# Changing a minibinder against a Cereibacter HIRAN domain-containing protein

The target was a HIRAN domain-containing protein from Cereibacter, possibly a single domain of it.

Target sequence: MLDSYIASRDRFDRTALPGADAVLRLRREPERRFDPRSIRVETAAGEPLGYLPGQSTQVLAALMDAGAQAEARVVEGAAVSIYLHLA

Starting binder: FDRYTKRRFREYRRIAKGGSKRELMRALIELLKLKNRAEKRGMSEREGREFMSLLFALARSLEAQ

This is the structural model for those sequences.
Amino acid sequence: MLDSYIASRDRFDRTALPGADAVLRLRREPERRFDPRSIRVETAAGEPLGYLPGQSTQVLAALMDAGAQAEARVVEGAAVSIYLHLA
Amino acid sequence: FDRYTKRRFREYRRIAKGGSKRELMRALIELLKLKNRAEKRGMSEREGREFMSLLFALARSLEAQ
């Protein structure tokens, strides 16, 4: 598992962070103009929470685009653990 | 780097040059986990740059598949 966190919370603060162990969805956004490697973090219901930070998204985006399955779980606050599965 | 990490880097460099899609994906996931463990034990800036250089090489090779 990989340690990460939810960035850009100041722009997505309408949605409260879920509690510890909540499963979060990771969604590729290749259409994002200024960061085509961006990965959006969402609640299980699809509500946006923020984005993953830079260097981990460059490699993780390549894996997801190649077919790897990825999800996140809340550790505490904005801290998350990322789980990767080969398809 | 310790002896285990040096051995893993040698293997991952080989995979970056000619590995299959599945080998590249596995190598990336393994290297990310290895980097995460190194960070927790106190990784130098030089070691961090070496991890990222190899991760990017594997990712570029995967993107070219």

Every structure and binding outcome here was predicted from a modelled interface, not measured.

## Step 1: I29F, K33R and L55I

In the binder's second helix, I29 rested against target L63, L84 and L86, and K33 grazed target M1 and L2. L55, in the third helix, met target V59. The complex bearing all three changes was predicted to be far looser than with the starting design, which remained the current lead. No reliable pose emerged, so the cause was unclear.

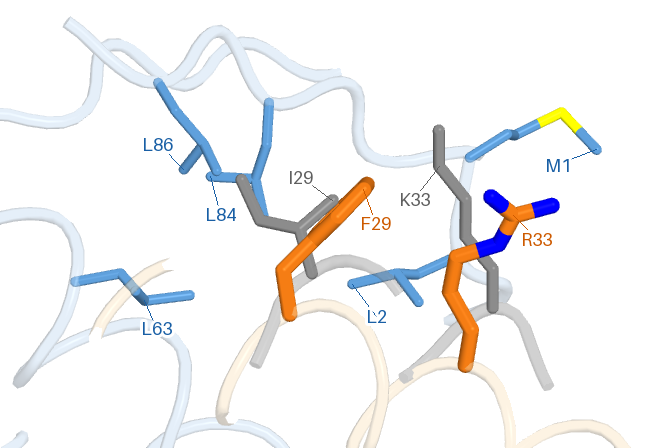
I29F and K33R near target M1, L2, L63, L84 and L86, with old side chains gray, new ones orange and target residues blue. Each close-up shows one of several predicted models, with close polar atoms joined by dashes; the discussion ignores those that don't recur across predictions.

## Step 2: L32H and E63K

Binder L32 touched target L2 and V59, while binder E63 formed a salt bridge with target R37 and touched target A62. The computed outcome was negative for binding. H32 kept both neighbours, but K63 made no lasting contact, and binder K40 lost its bridge to target D3. Putting a positive charge opposite R37 probably contributed.

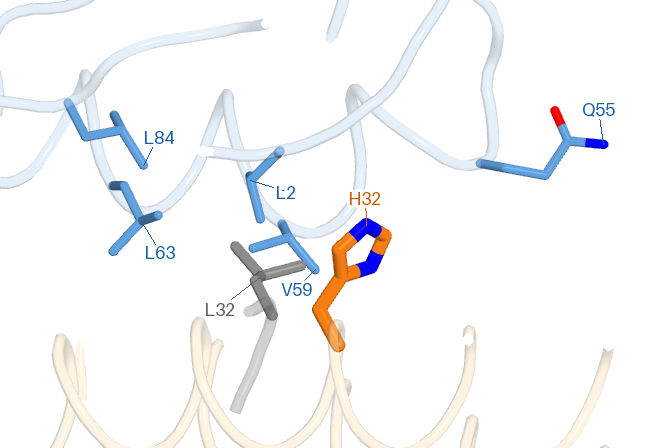
L32H beside target L2, V59 and L63.

## Step 3: R22E and L62Y

Binder R22 lay against target L86, and binder L62 against target A62, L63 and A66. With these changes, the binder was expected to fall far short of the current lead. The model gave no dependable pose. Tyrosine may have suited this small nonpolar patch poorly, though the charge reversal was not tested separately.

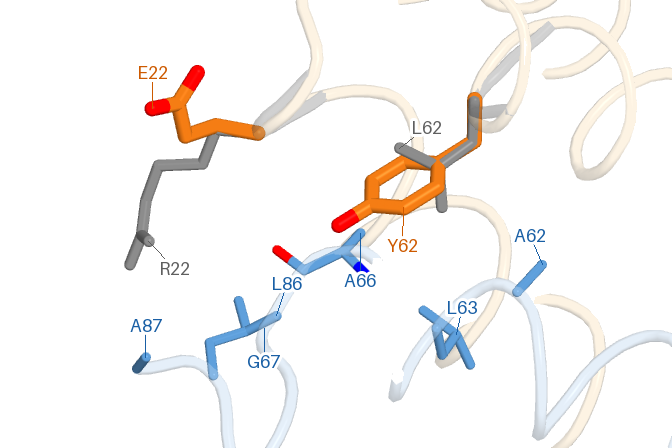
L62Y and R22E laid onto the earlier pose, near target A62, L63, A66 and L86.

## Step 4: L32Q, F56Y and E63K

Binder L32 met target L2 and V59, F56 covered target Q58 and V59, and E63 paired with target R37. Together the changes seemed to hurt predicted binding. Q32 kept its neighbours, Y56 reached only Q58, and both salt bridges vanished again, making the recurring E63K a suspect.

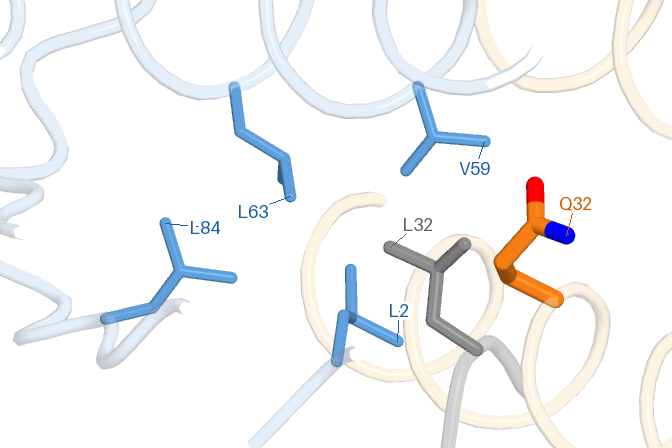
L32Q beside target L2, V59 and L63.

## Step 5: R22L, F56V and L62W

The original residues touched target L86 (from R22), Q58 and V59 (from F56), and A62, L63 and A66 (from L62). Swapped into the current lead, the changes severely impaired modelled binding. No credible pose was found. Crowding by tryptophan and lost coverage from the smaller valine were both possible causes.

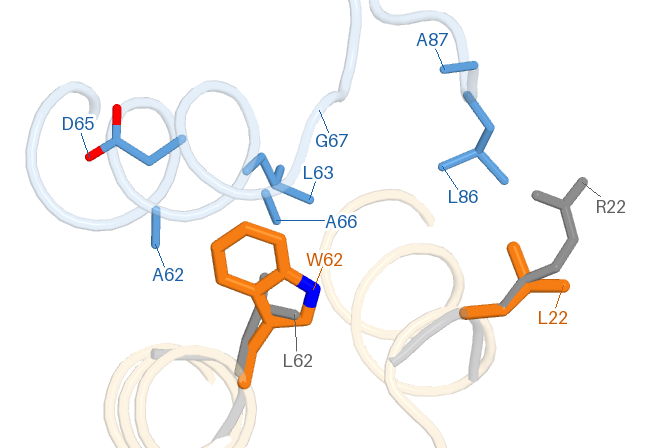
L62W and R22L laid onto the earlier pose, near target A62, L63, A66 and L86.

## Step 6: I29Y and N36R

Binder I29 touched target L63, L84 and L86, while N36 met target L2 and hydrogen-bonded to the target's M1 backbone. Predicted affinity was higher, and this variant became the current lead. Y29 touched M1, L84 and L86, and R36 took over the bridge to target D3 from binder K40. Arginine's reach and positive charge plausibly suited that aspartate, although neither change was tested alone.

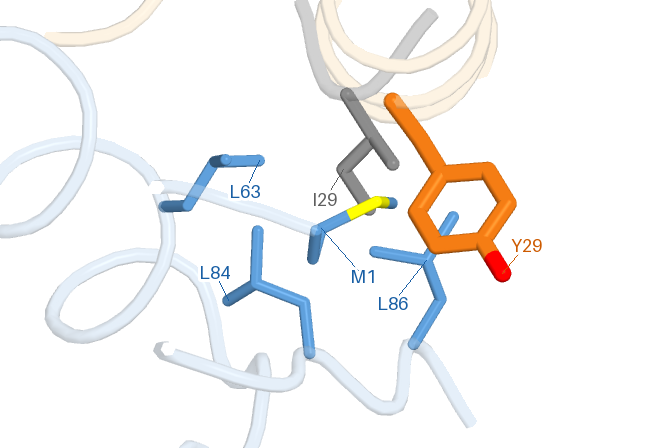
I29Y among target M1, L63, L84 and L86.

## Step 7: L28M and A59E

Binder L28 touched target L63, and binder A59 sat against target V59. The resulting complex was predicted to be looser than with the current lead. M28 added a contact with V59, but E59 shifted to target A62, and the R36 bridge to target D3 disappeared. A large charged residue may have fitted poorly where alanine had allowed close approach.

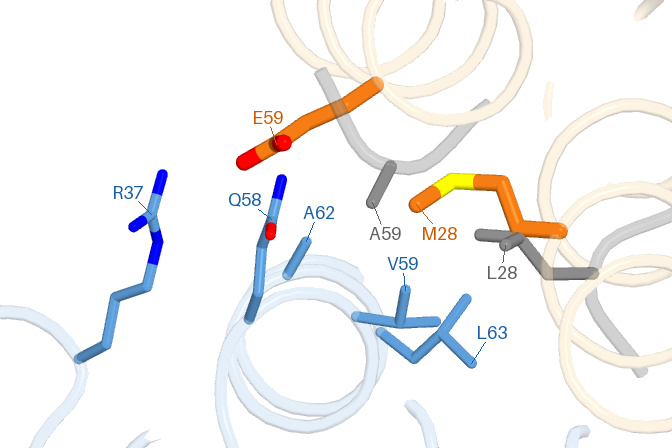
A59E and L28M near target V59, A62 and L63.

## Step 8: F9M and M43A

Neither binder F9, in the first helix, nor M43, in a loop, touched the target consistently. The computed outcome was essentially flat, and the changes were not kept. Their replacements also stayed clear of the target, which likely explained the indifference.

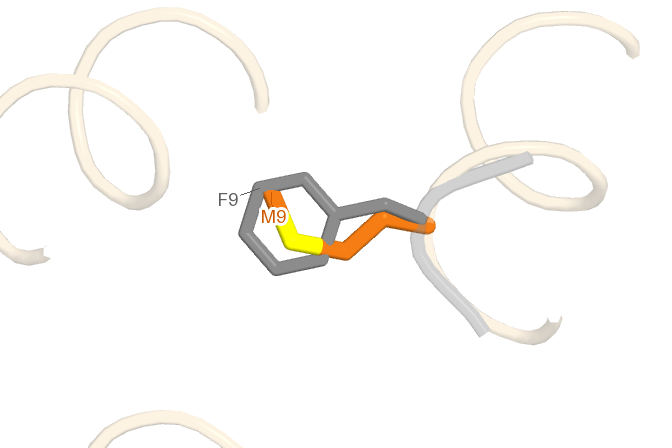
F9M, with no target residue close enough to draw.

## Step 9: L32M, R36I and L62I

Binder L32 touched target L2, R36 bridged to target D3, and L62 covered target A62, L63 and A66. Carrying these changes, the binder was expected to lag far behind the current lead. Its pose was uncertain, but isoleucine could not have replaced arginine's charge pairing.

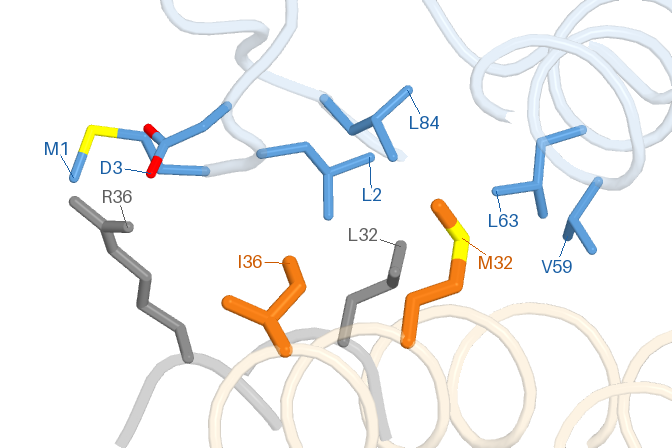
L32M and R36I near target M1, L2, D3 and V59.

## Step 10: L32I, F56R and E63S

Binder L32 met target L2, F56 lay over target Q58 and V59, and E63 paired with target R37. The changes seemed to hurt predicted binding badly. I32 moved to target M1, R56 kept only Q58, and S63 merely brushed target A62. Losing both nonpolar cover and a salt bridge was the likely cost.

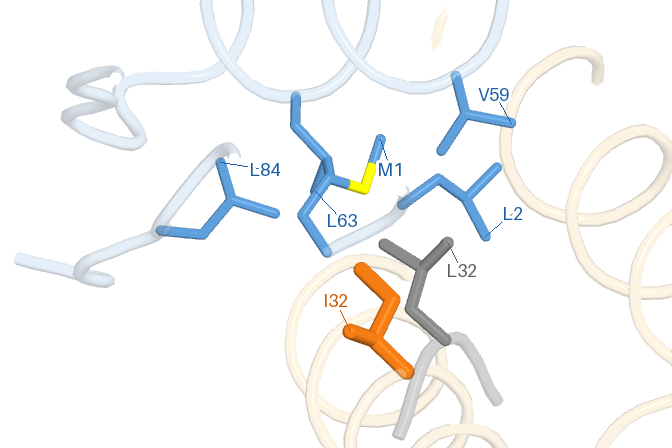
L32I near target M1, L2 and V59.

## Step 11: M25N, R26M and L32F

Binder M25 touched target L63, A66 and A68, R26 skimmed target L86, and L32 met target L2. Introduced into the current lead, the changes sharply weakened modelled binding. No trustworthy pose resulted. Polar asparagine facing a nonpolar surface, or bulky phenylalanine, could have been responsible.

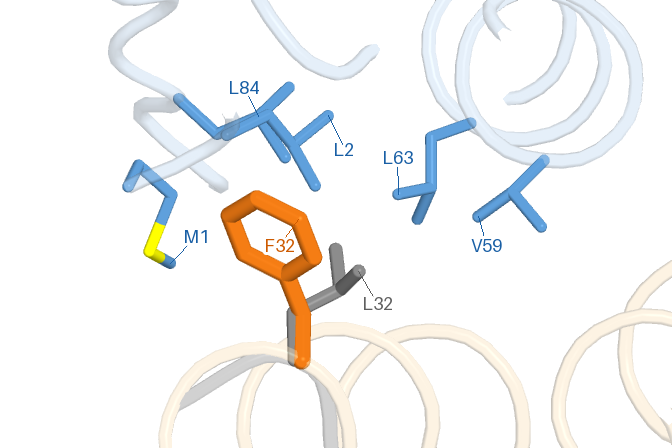
L32F laid onto the earlier pose, near target L2, V59 and L63.

## Step 12: A59Q, R60Y and L62M

Binder A59 touched target V59, R60 grazed target Q58, and L62 covered target A62, L63 and A66. Predicted affinity was lower than the current lead's. M62 preserved those contacts, Y60 held none, and Q59 shifted to A62 while binder F56 lost its partners. As in step 7, a longer residue at 59 may have disturbed the neighbouring packing.

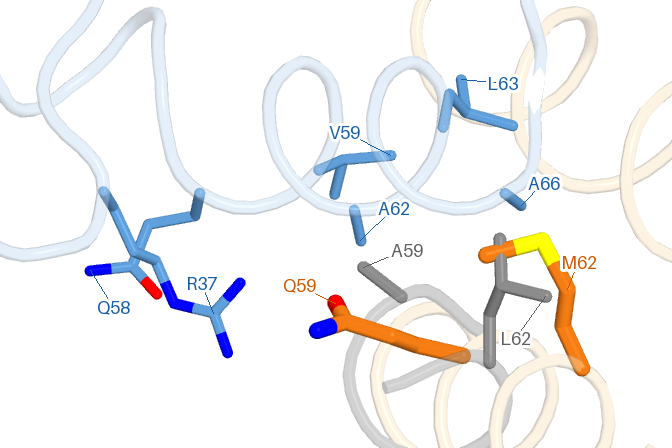
L62M and A59Q near target V59, A62, L63 and A66.

## Step 13: M25A, Y29I and F56Y

Binder M25 touched target L63, A66 and A68, Y29 met target M1, L84 and L86, and F56 covered target Q58 and V59. The complex was predicted to be tighter, making this the current lead. A25 touched L86, the restored I29 met L63 and L86, and Y56 kept both partners. Binder R60 gained a hydrogen bond to the Q58 backbone, though it approached the like-charged target R37. Smaller residues at 25 and 29 may have let the helices settle better, but several contacts were also lost and no single change could be credited.

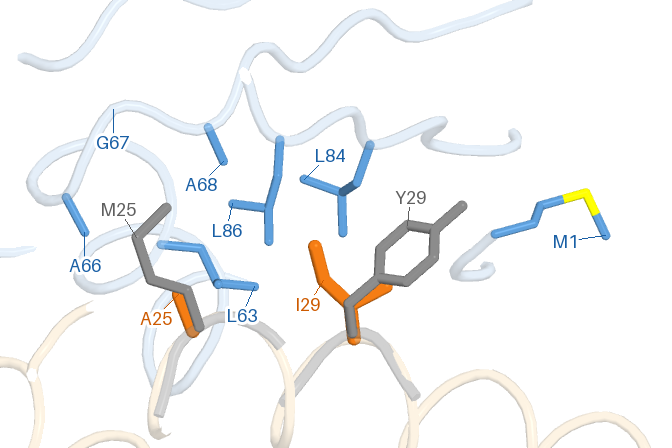
M25A and Y29I near target L63, A66, L84 and L86.

## Step 14: F1M and L28I

Binder F1, at the chain's start, had no lasting target contact, while L28 touched target L63. The computed outcome was positive for binding, and both changes entered the current lead. Binder M1 stayed off the target and I28 still touched L63, so the contacts did not explain the gain.

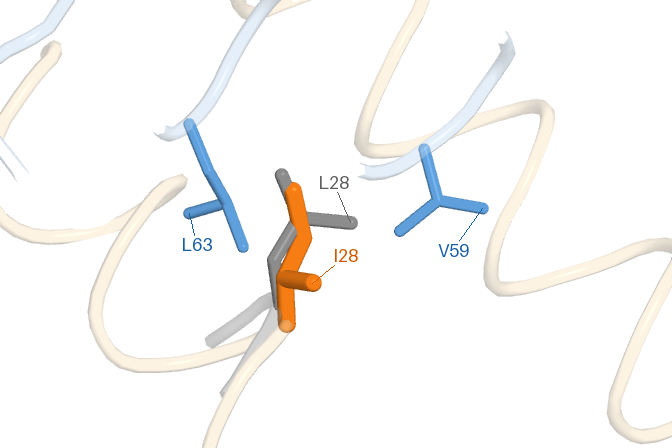
L28I beside target V59 and L63.

## Step 15: K21F and I28L

Binder K21 rested on target A66, and I28 on target L63. With this pair included, the binder was expected to do far worse than the current lead. No convincing pose formed. Because earlier leads had tolerated L28, the aromatic residue at 21 was the likelier cause.

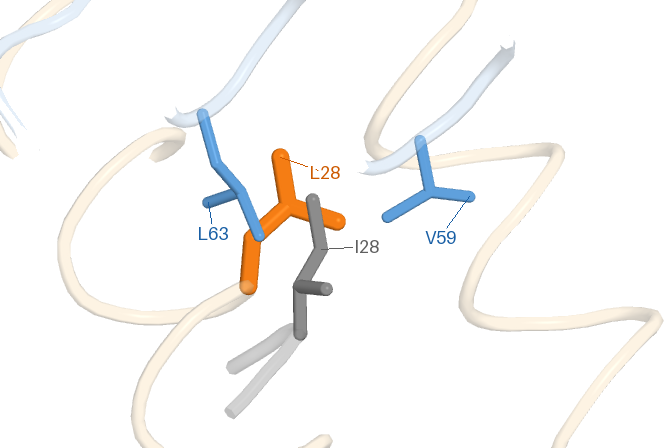
I28L beside target V59 and L63.

## Step 16: R36L and E63H

Binder R36 touched target M1 and bridged to target D3, while E63 bridged to target R37. The changes seemed to do great harm to predicted binding. L36 held no contact, and H63 only brushed target A62 and D65. Removing both charge pairs probably accounted for the loss.

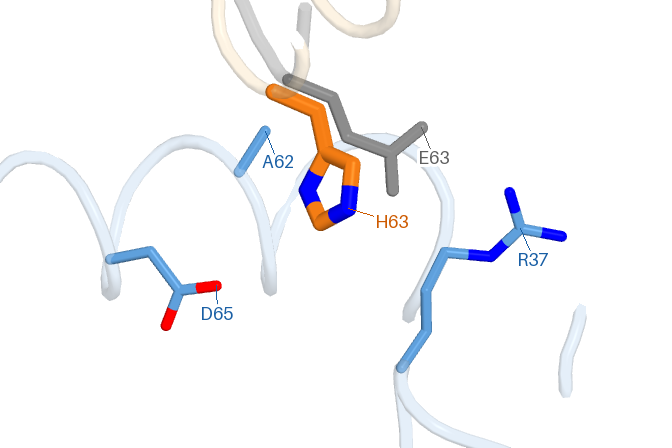
E63H near target R37, A62 and D65.

## Step 17: K21W, A59L and L62I

Binder K21 touched target A66, A59 met target V59, and L62 covered target A62, L63 and A66. Placed in the current lead, the changes greatly impaired modelled binding. No reliable pose was obtained, though added bulk at 21 and 59 echoed earlier losses.

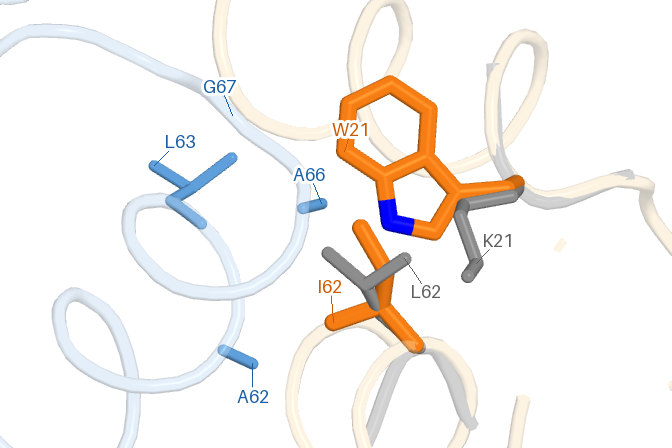
L62I and K21W laid onto the earlier pose, near target A62, L63 and A66.

## What this target wants from a binder

The best design came from step 14 and carried F1M, M25A, L28I, N36R and F56Y. It was predicted to bind far better than the start, with a confidently modelled interface.

Final binder: MDRYTKRRFREYRRIAKGGSKRELARAIIELLKLKRRAEKRGMSEREGREFMSLLYALARSLEAQ

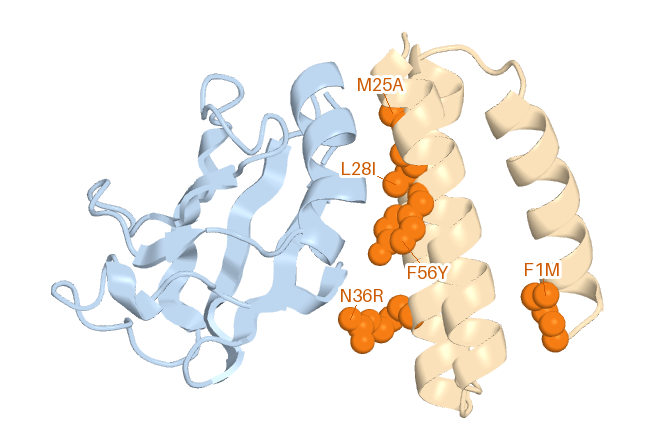
The final complex, with the target pale blue, the binder pale orange and side chains that differ from the start as orange spheres.

The predictions favor a compact nonpolar centre on the binder's second and third helices. Binder I28 met target L63, I29 met L86, the small A59 met V59, and L62 covered A62, L63 and A66. Aromatic Y56 lay over target Q58 and V59, and K21 rested on target A66. Around this centre, the predictions favor complementary charges: arginine at binder 36 for target D3, and glutamate at binder 63 for target R37.

They disfavor removing either salt bridge, placing aromatics at binder 21, enlarging A59, or replacing L62. Every variant replacing binder L32 also fared worse, although that leucine had no steady target contact in the end. Since changes always came in groups, these are patterns rather than isolated effects.